The surface covered by this nanobody lay on a NIPSNAP domain-containing protein from Lophotrochozoa. It combined an exposed stretch of strand backbone, a patch of hydrophobic side chains and the flank of a helix, all met mainly by the binder's CDR2.

Target sequence: MLRSRRNQILMSFNFWPQIQPRSGSNIYELRSYTLRPGTLYEWGNCWAKAIKFRQTNNEPVAGFFTQIGHLYCVEHMWGYKDLQTRKETREAAWSRPGWDECVSNTVALTRHMHSSILIPTPFSPLQ

Starting nanobody: DVQLVESGGGLVQPGGSLRLSCAASESISIREPMAWYRQGPGEQRELVAVIITEEVSAYADSVKGRFTISRDNAKNMVYLLMSNLRPEDTAVYYCNRERRDPWGQGTQVTVSS

Predicted complex (target, then binder):
Amino acid sequence: MLRSRRNQILMSFNFWPQIQPRSGSNIYELRSYTLRPGTLYEWGNCWAKAIKFRQTNNEPVAGFFTQIGHLYCVEHMWGYKDLQTRKETREAAWSRPGWDECVSNTVALTRHMHSSILIPTPFSPLQ
Amino acid sequence: DVQLVESGGGLVQPGGSLRLSCAASESISIREPMAWYRQGPGEQRELVAVIITEEVSAYADSVKGRFTISRDNAKNMVYLLMSNLRPEDTAVYYCNRERRDPWGQGTQVTVSS
């Protein structure tokens, strides 16, 4: 899982929920960002507000950052019932006033973004 | 160069609490993250907690829920409130700005049953 990325210490943000086991047939999305140097302060302010727009379907699972030298990498994990629920949840967020500004401000602070859809293994505490 | 002086360590029983202080010799920009690190015997320094903004912080998994980092920019102070301490928290604790040299002397925390 994310906590087992070797040779790195993952730092959990205070504004993300404590990771909890989940049951069912959920799917997960891992979104990874490499921040531009010197932008962690602005990124933190943006995302502390932005998380409010993304909590209506229990989708936040965990948010971390790590530091390798002077670089910060951020990883957000999201959980959804299925891909249709992911689509609807993300579309609903865009309907809320202020979300577009949060996204725009965040994109300006990042170099690279990656997204992966993850299916739990039978042994994962996240199902 | 900014000098950082750590204090507040000591000997405490498991389950106890301590509050570490870090005094900076001059003002450090509010935009600059401040952090606490710790180093056990024979180990490398590892990041424990970071304060990114006045309201945004992050923690190593091993201390989240037990430790709280805070910052008073008017007093040039950074704090680490440690609760429910465990023997594995035994280490020398340092504050710093993104692992910059030079480091302070640190403050020893010993959790012993």
């Amino acid at each position: 899982m994310l906590r087992s990325r070797r040779n790195q210490i993952l730092m959990s943000f205070n504004f993300w929920p404590q990771i909890q086991p989940r049951s069912g047939s959920n799917i997960y999305e891992l979104r990874s960002y490499t921040l531009r140097p010197g932008t962690l302060y602005e990124w933190g302010n943006c995302w502390a507000k932005a998380i409010k727009f993304r909590q209506t379907n229990n989708e936040p699972v965990a948010g971390f950052f790590t530091q390798i030298g002077h670089l910060y990498c951020v990883e957000h994990m999201w959980g959804y019932k299925d891909l249709q629920t992911r689509k609807e949840t993300r579309e609903a967020a865009w309907s809320r006033p202020g979300w577009d500004e949060c996204v725009s401000n965040t994109v300006a602070l990042t170099r690279h973004m990656h997204s992966s859809i993850l299916i739990p293994t039978p042994f994962s505490p996240l199902q | 160069d900014v000098q950082l002086v750590e204090s507040g360590g000591g000997l405490v029983q498991p389950g106890g609490s301590l509050r570490l202080s870090c005094a900076a010799s001059e003002s450090i920009s509010i935009r600059e993250p401040m952090a606490w690190y710790r180093q056990g015997p024979g180990e490398q320094r590892e990041l424990v907690a970071v304060i990114i903004t006045e309201e945004v912080s992050a923690y190593a998994d091993s201390v989240k829920g037990r430790f709280t980092i805070s910052r008073d920019n008017a007093k040039n102070m950074v704090y680490l409130l440690m609760s429910n301490l465990r023997p594995e928290d035994t280490a020398v604790y340092y504050c710093n700005r993104e692992r910059r040299d030079p480091w302070g002397q640190g403050t020893q925390v010993t959790v012993s049953s």

Residues are numbered sequentially along each chain, not by an antibody scheme. All structures were computed, and each mutation's effect was inferred from the predicted interface rather than measured. The starting design served as the first lead.

Trial 1 combined P33D in CDR1, where proline grazed target L40 and Y72, with A58L in CDR2, where alanine nestled against target M11, F13 and F65. The variant showed far poorer predicted binding, and no reliable complex emerged. Leucine may have crowded the alanine's niche, or aspartate may have been ill suited to nonpolar neighbours.

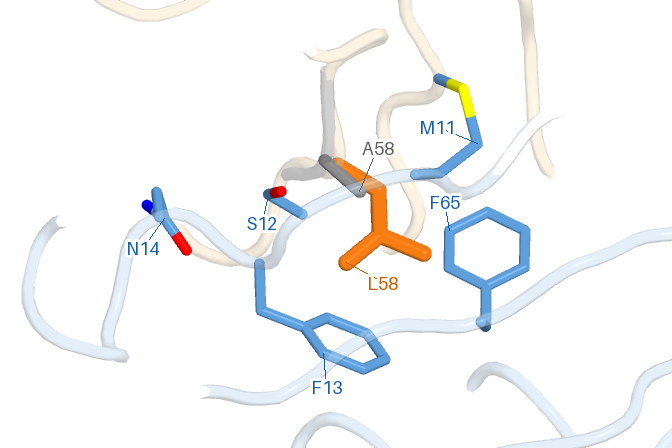
A58L overlaid on the lead's pose near target M11, F13 and F65, with the old side chain gray, the new one orange and target residues blue. Dashes in these pictures mark polar contacts in a single prediction; only those that persist from model to model count as bonds in the text.

Trial 2 made T53S and V56M in CDR2. Threonine had rested against target Y41 and N45, and valine against target F13, F15 and G44. The pair yielded a binder predicted to grip less firmly than the current lead. Serine hydrogen-bonded to target N45 and methionine additionally reached target W43, so new contacts did not guarantee improvement. Both original residues were beta-branched and may have steadied the loop.

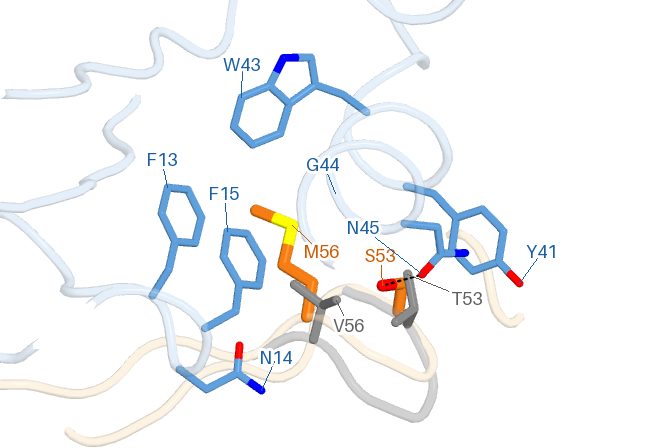
T53S and V56M beside target F13, F15, Y41, W43, G44 and N45.

Trial 3 paired P33K, at the lightly touching proline, with S57P in CDR2, where serine hydrogen-bonded to target N14 through both backbone and side chain. These mutations rendered the binder far less sticky in the prediction, leaving no dependable pose. Proline lacks a backbone NH and plausibly disrupted the pairing, although the lysine could also have contributed.

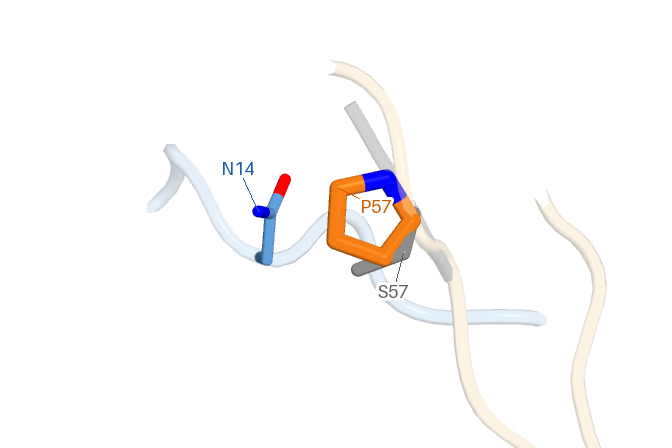
S57P overlaid on the lead's pose beside target N14.

In trial 4, A58F replaced the alanine facing target M11, F13 and F65, while Y59W replaced a CDR2 tyrosine whose backbone paired with target S12. The modelled grip was greatly loosened, and the binder could not be placed with confidence. Crowding at position 58 again seemed plausible, but tryptophan's part could not be separated.

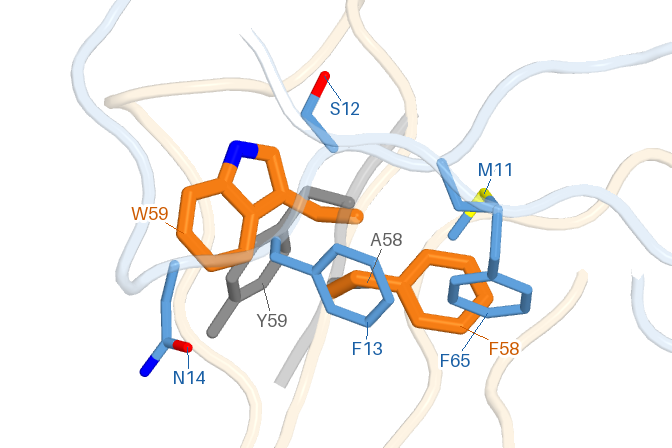
A58F and Y59W overlaid on the lead's pose near target M11, S12, F13 and F65.

Trial 5 joined S57P, at the serine bonded to target N14, with E98S in CDR3, where glutamate lay against target Y72 and hydrogen-bonded to it. The variant showed far poorer predicted binding and had no trustworthy pose. Sharing this result with trial 3 cast suspicion on proline, though the short serine may also have lost hold of target Y72.

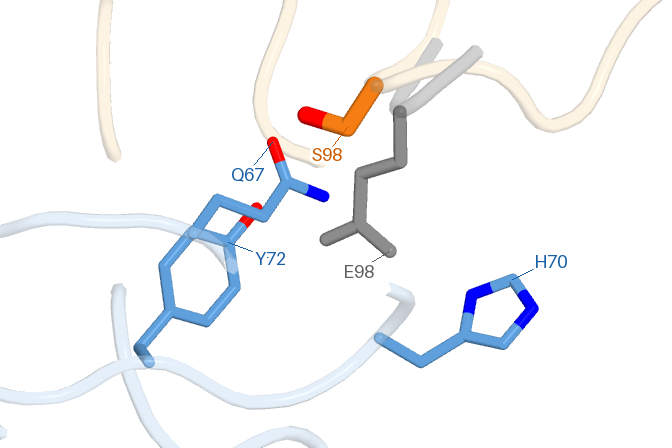
E98S overlaid on the lead's pose near target Q67, H70 and Y72.

Trial 6 made I52W alone, at a CDR2 isoleucine seated among target F13, L40 and F65. It yielded a binder expected to hold less firmly than the current lead. Tryptophan kept those partners and hydrogen-bonded to the backbone of target Y41, but binder V50, T53 and E98 lost contacts with target F65, N45 and Y72, respectively. The large ring probably displaced its neighbours.

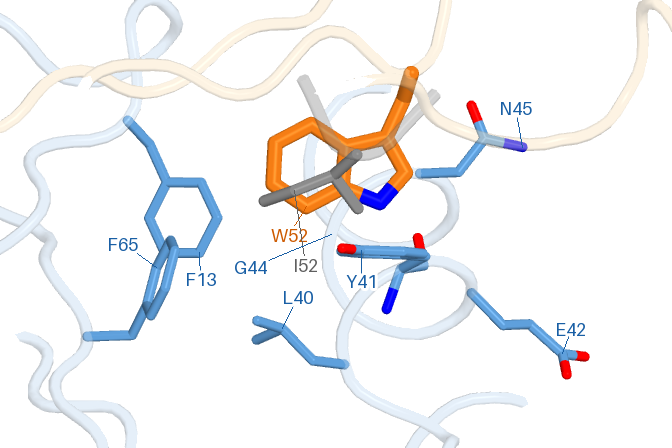
I52W among target F13, L40, Y41 and F65.

Trial 7 introduced E55Q and S57Y at CDR2 residues that both hydrogen-bonded to target N14. The computed interaction became far less sticky. Their backbone bonds survived, but tyrosine merely leaned on target N14 where serine's side chain had bonded. Binder Y59 and K64 also lost contact with target S12, and binder A58 with target F13, suggesting that the segment had partly peeled away.

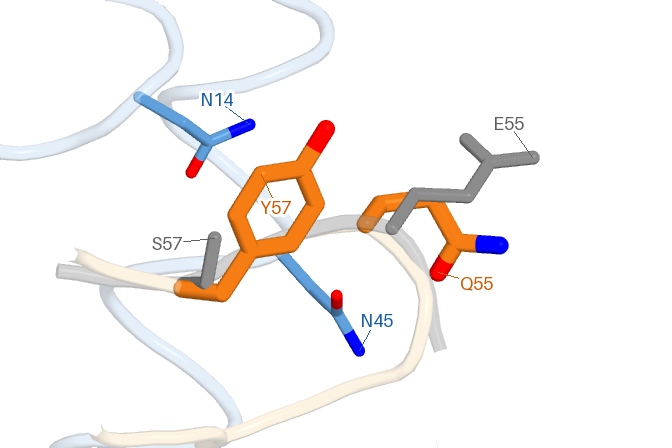
E55Q and S57Y near target N14 and N45.

In trial 8, I30V shortened a CDR1 residue that only brushed target Y41. The predicted grip stayed about as it was, and the lead was retained. Valine touched the ring just as lightly, so the lost carbon probably mattered little.

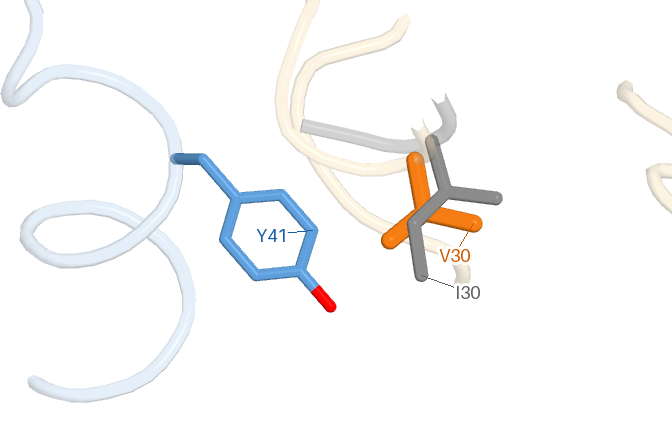
I30V beside target Y41.

Trial 9 combined V50T, at a CDR2 valine touching target F65, with Y59S, at the tyrosine paired with target S12. The variant showed far poorer modelled binding, with no credible docking arrangement. A hydroxyl may have been unwelcome against the hydrophobic patch, or losing the aromatic ring may have left the paired backbone less supported.

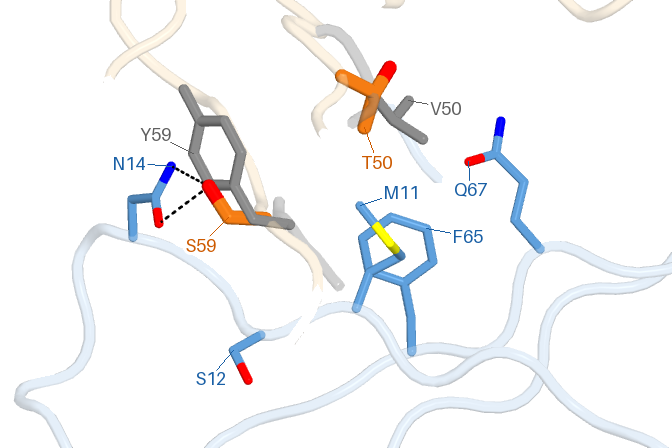
V50T and Y59S overlaid on the lead's pose near target M11, S12 and F65.

Trial 10 returned to the residues bonded to target N14 with E55L and S57Y. These yielded a binder predicted to grip less firmly than the current lead. Tyrosine again traded a side-chain hydrogen bond for simple contact, and framework K64 lost its bond to the backbone of target F13. The pairing with target S12 survived, perhaps explaining why the decline was smaller than in trial 7.

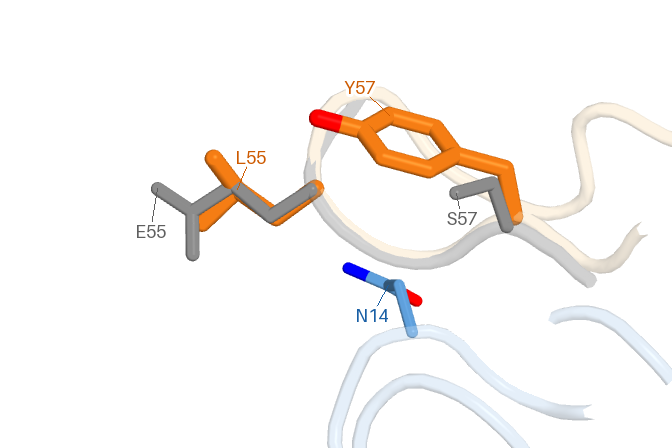
E55L and S57Y beside target N14.

Trial 11 placed E55W and S57F at the same partners of target N14. They left the binder about as sticky in the prediction, and the lead stood. The contact changes matched those of trial 10 and so did not explain the different result. They did show that serine's side-chain bond was not indispensable.

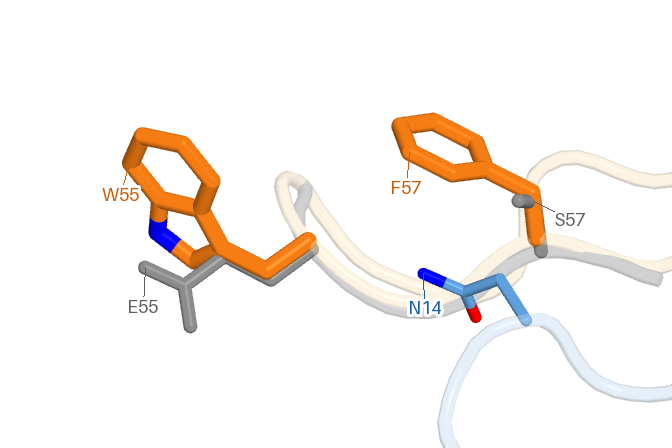
E55W and S57F beside target N14.

Trial 12 made R31F in CDR1, where arginine lay against target Y41 and formed a salt bridge with target E42, together with Y59F at the partner of target S12. The expected grip was essentially unchanged, and neither mutation was adopted here. F31 kept the contact with target Y41 without the salt bridge, F59 kept the backbone pairing, and binder I52 reached target Y41. Both mutations may have been neutral, or their effects may have cancelled.

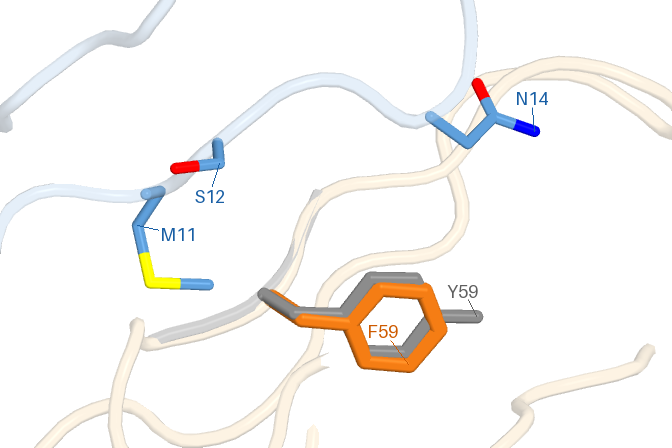
Y59F near target M11, S12 and N14.

Trial 13 coupled Y59F, again opposite target S12, with R99N at a CDR3 residue lacking any steady target contact. The variant showed better predicted binding and became the current lead, carrying both mutations forward. F59 preserved the backbone pairing and N99 found no lasting partner, so the contacts neither explained the gain nor assigned it to either mutation.

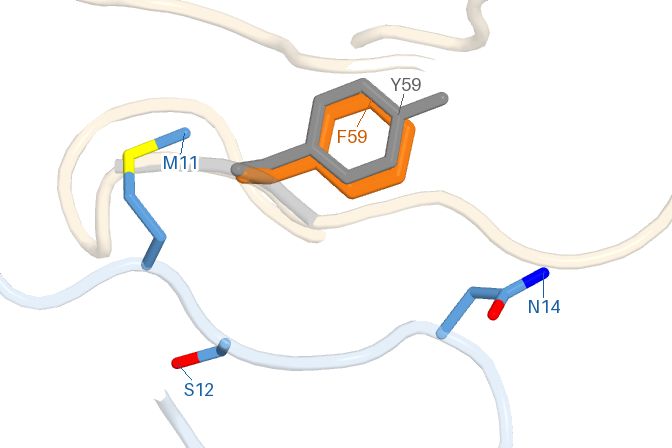
Y59F with target M11, S12 and N14.

Trial 14 made I30T at the residue skimming target Y41. It yielded a binder predicted to grip about as firmly as the current lead, and was not kept. Threonine remained at the margin, while binder Q44 bonded to target N7 and binder I52 met target Y41. As in trial 8, this peripheral position appeared tolerant.

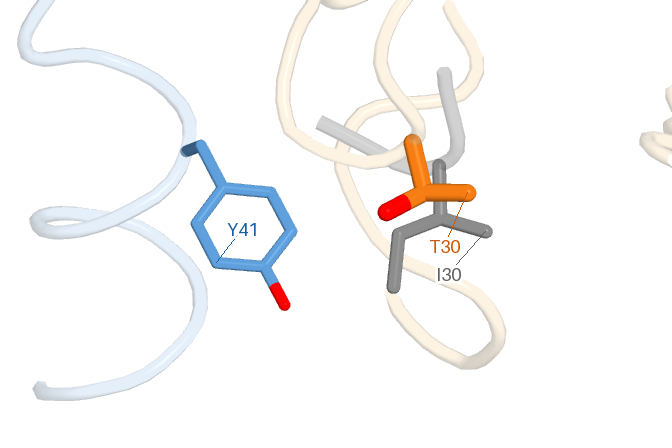
I30T beside target Y41.

Trial 15 made S57T alone, at the serine bonded to target N14. It rendered the binder stickier in the prediction and entered the current lead. Threonine preserved serine's hydrogen bonds. Framework Y37 now bonded to target Q67, framework E46 touched target I9, and binder I52 met target Y41. Beta-branching favors an extended backbone, which may have steadied the pairing and helped the framework settle against the target.

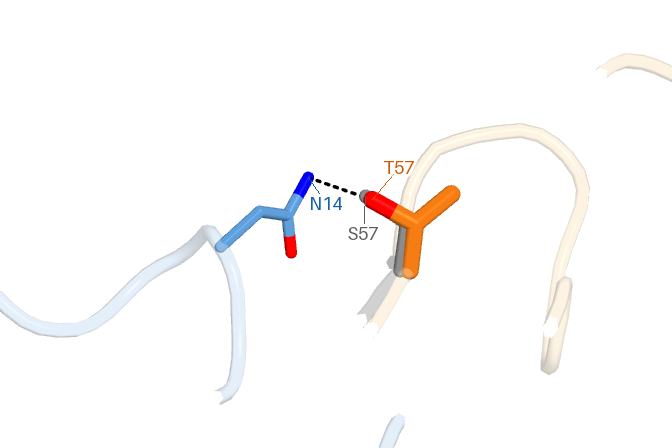
S57T beside target N14.

Trial 16 combined I30K, at the fringe of target Y41, with V50L, at the valine touching target F65. The modelled grip tightened, and both mutations were kept. Lysine still only grazed target Y41, whereas leucine switched to target L40. Binder V56 regained contact with target F13, although binder T53 left target Y41 and N45, and binder T57 lost its side-chain bond to target N14. Leucine may have filled the hydrophobic patch better, but its effect was not isolated.

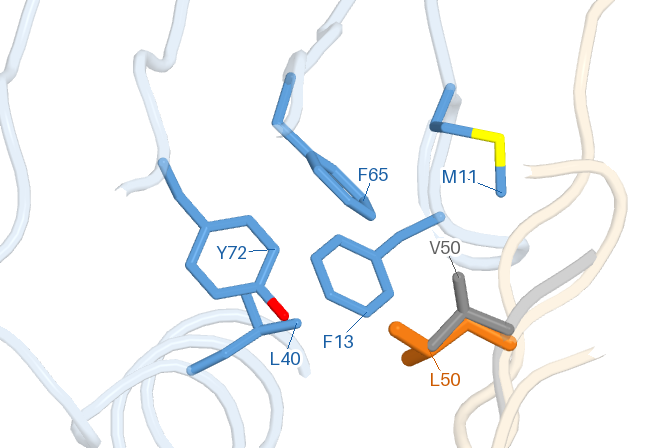
V50L among target M11, F13, L40, F65 and Y72.

The best design overall carried I30K, V50L, S57T, Y59F and R99N. It had a confidently modelled interface and was predicted to bind far better than the start. In this complex, binder D61 also paired with the backbone of target L10, and binder N99 bonded to the backbone of target G69.

Final nanobody: DVQLVESGGGLVQPGGSLRLSCAASESISKREPMAWYRQGPGEQRELVALIITEEVTAFADSVKGRFTISRDNAKNMVYLLMSNLRPEDTAVYYCNRENRDPWGQGTQVTVSS

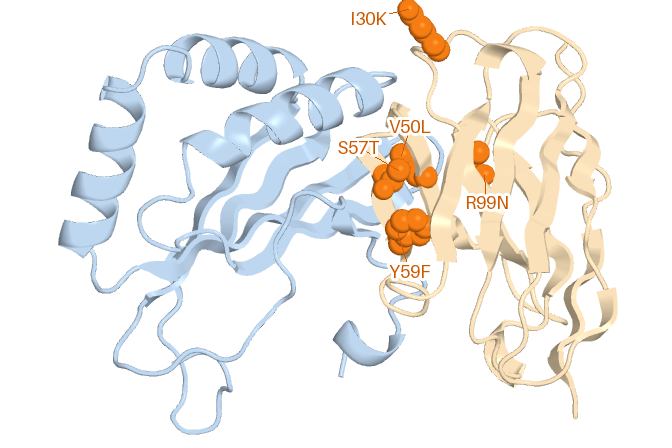
The final complex, with the target pale blue, the binder pale orange and side chains that differ from the start shown as orange spheres.

Taken together, the predictions favored a binder whose CDR2 backbone paired with target S12 and N14, with threonine at binder position 57 and a phenylalanine-sized ring at 59. The hydrophobic patch of target F13, L40 and F65 suited aliphatic side chains: leucine at binder 50, isoleucine at 52, valine at 56 and a small alanine at 58. Around this core, binder Y37 and E98 supplied hydrogen bonds to target Q67 and Y72, while binder position 30 accepted varied chemistry.

The clearest thing to avoid was tryptophan at binder 52. Proline or tyrosine at 57, bulk at 58, charge at 33 and a polar residue at 50 also accompanied weaker predicted binding, though only ever alongside another mutation. Keeping the backbone pairing and fitting the hydrophobic patch without crowding it appeared to matter more than adding contacts.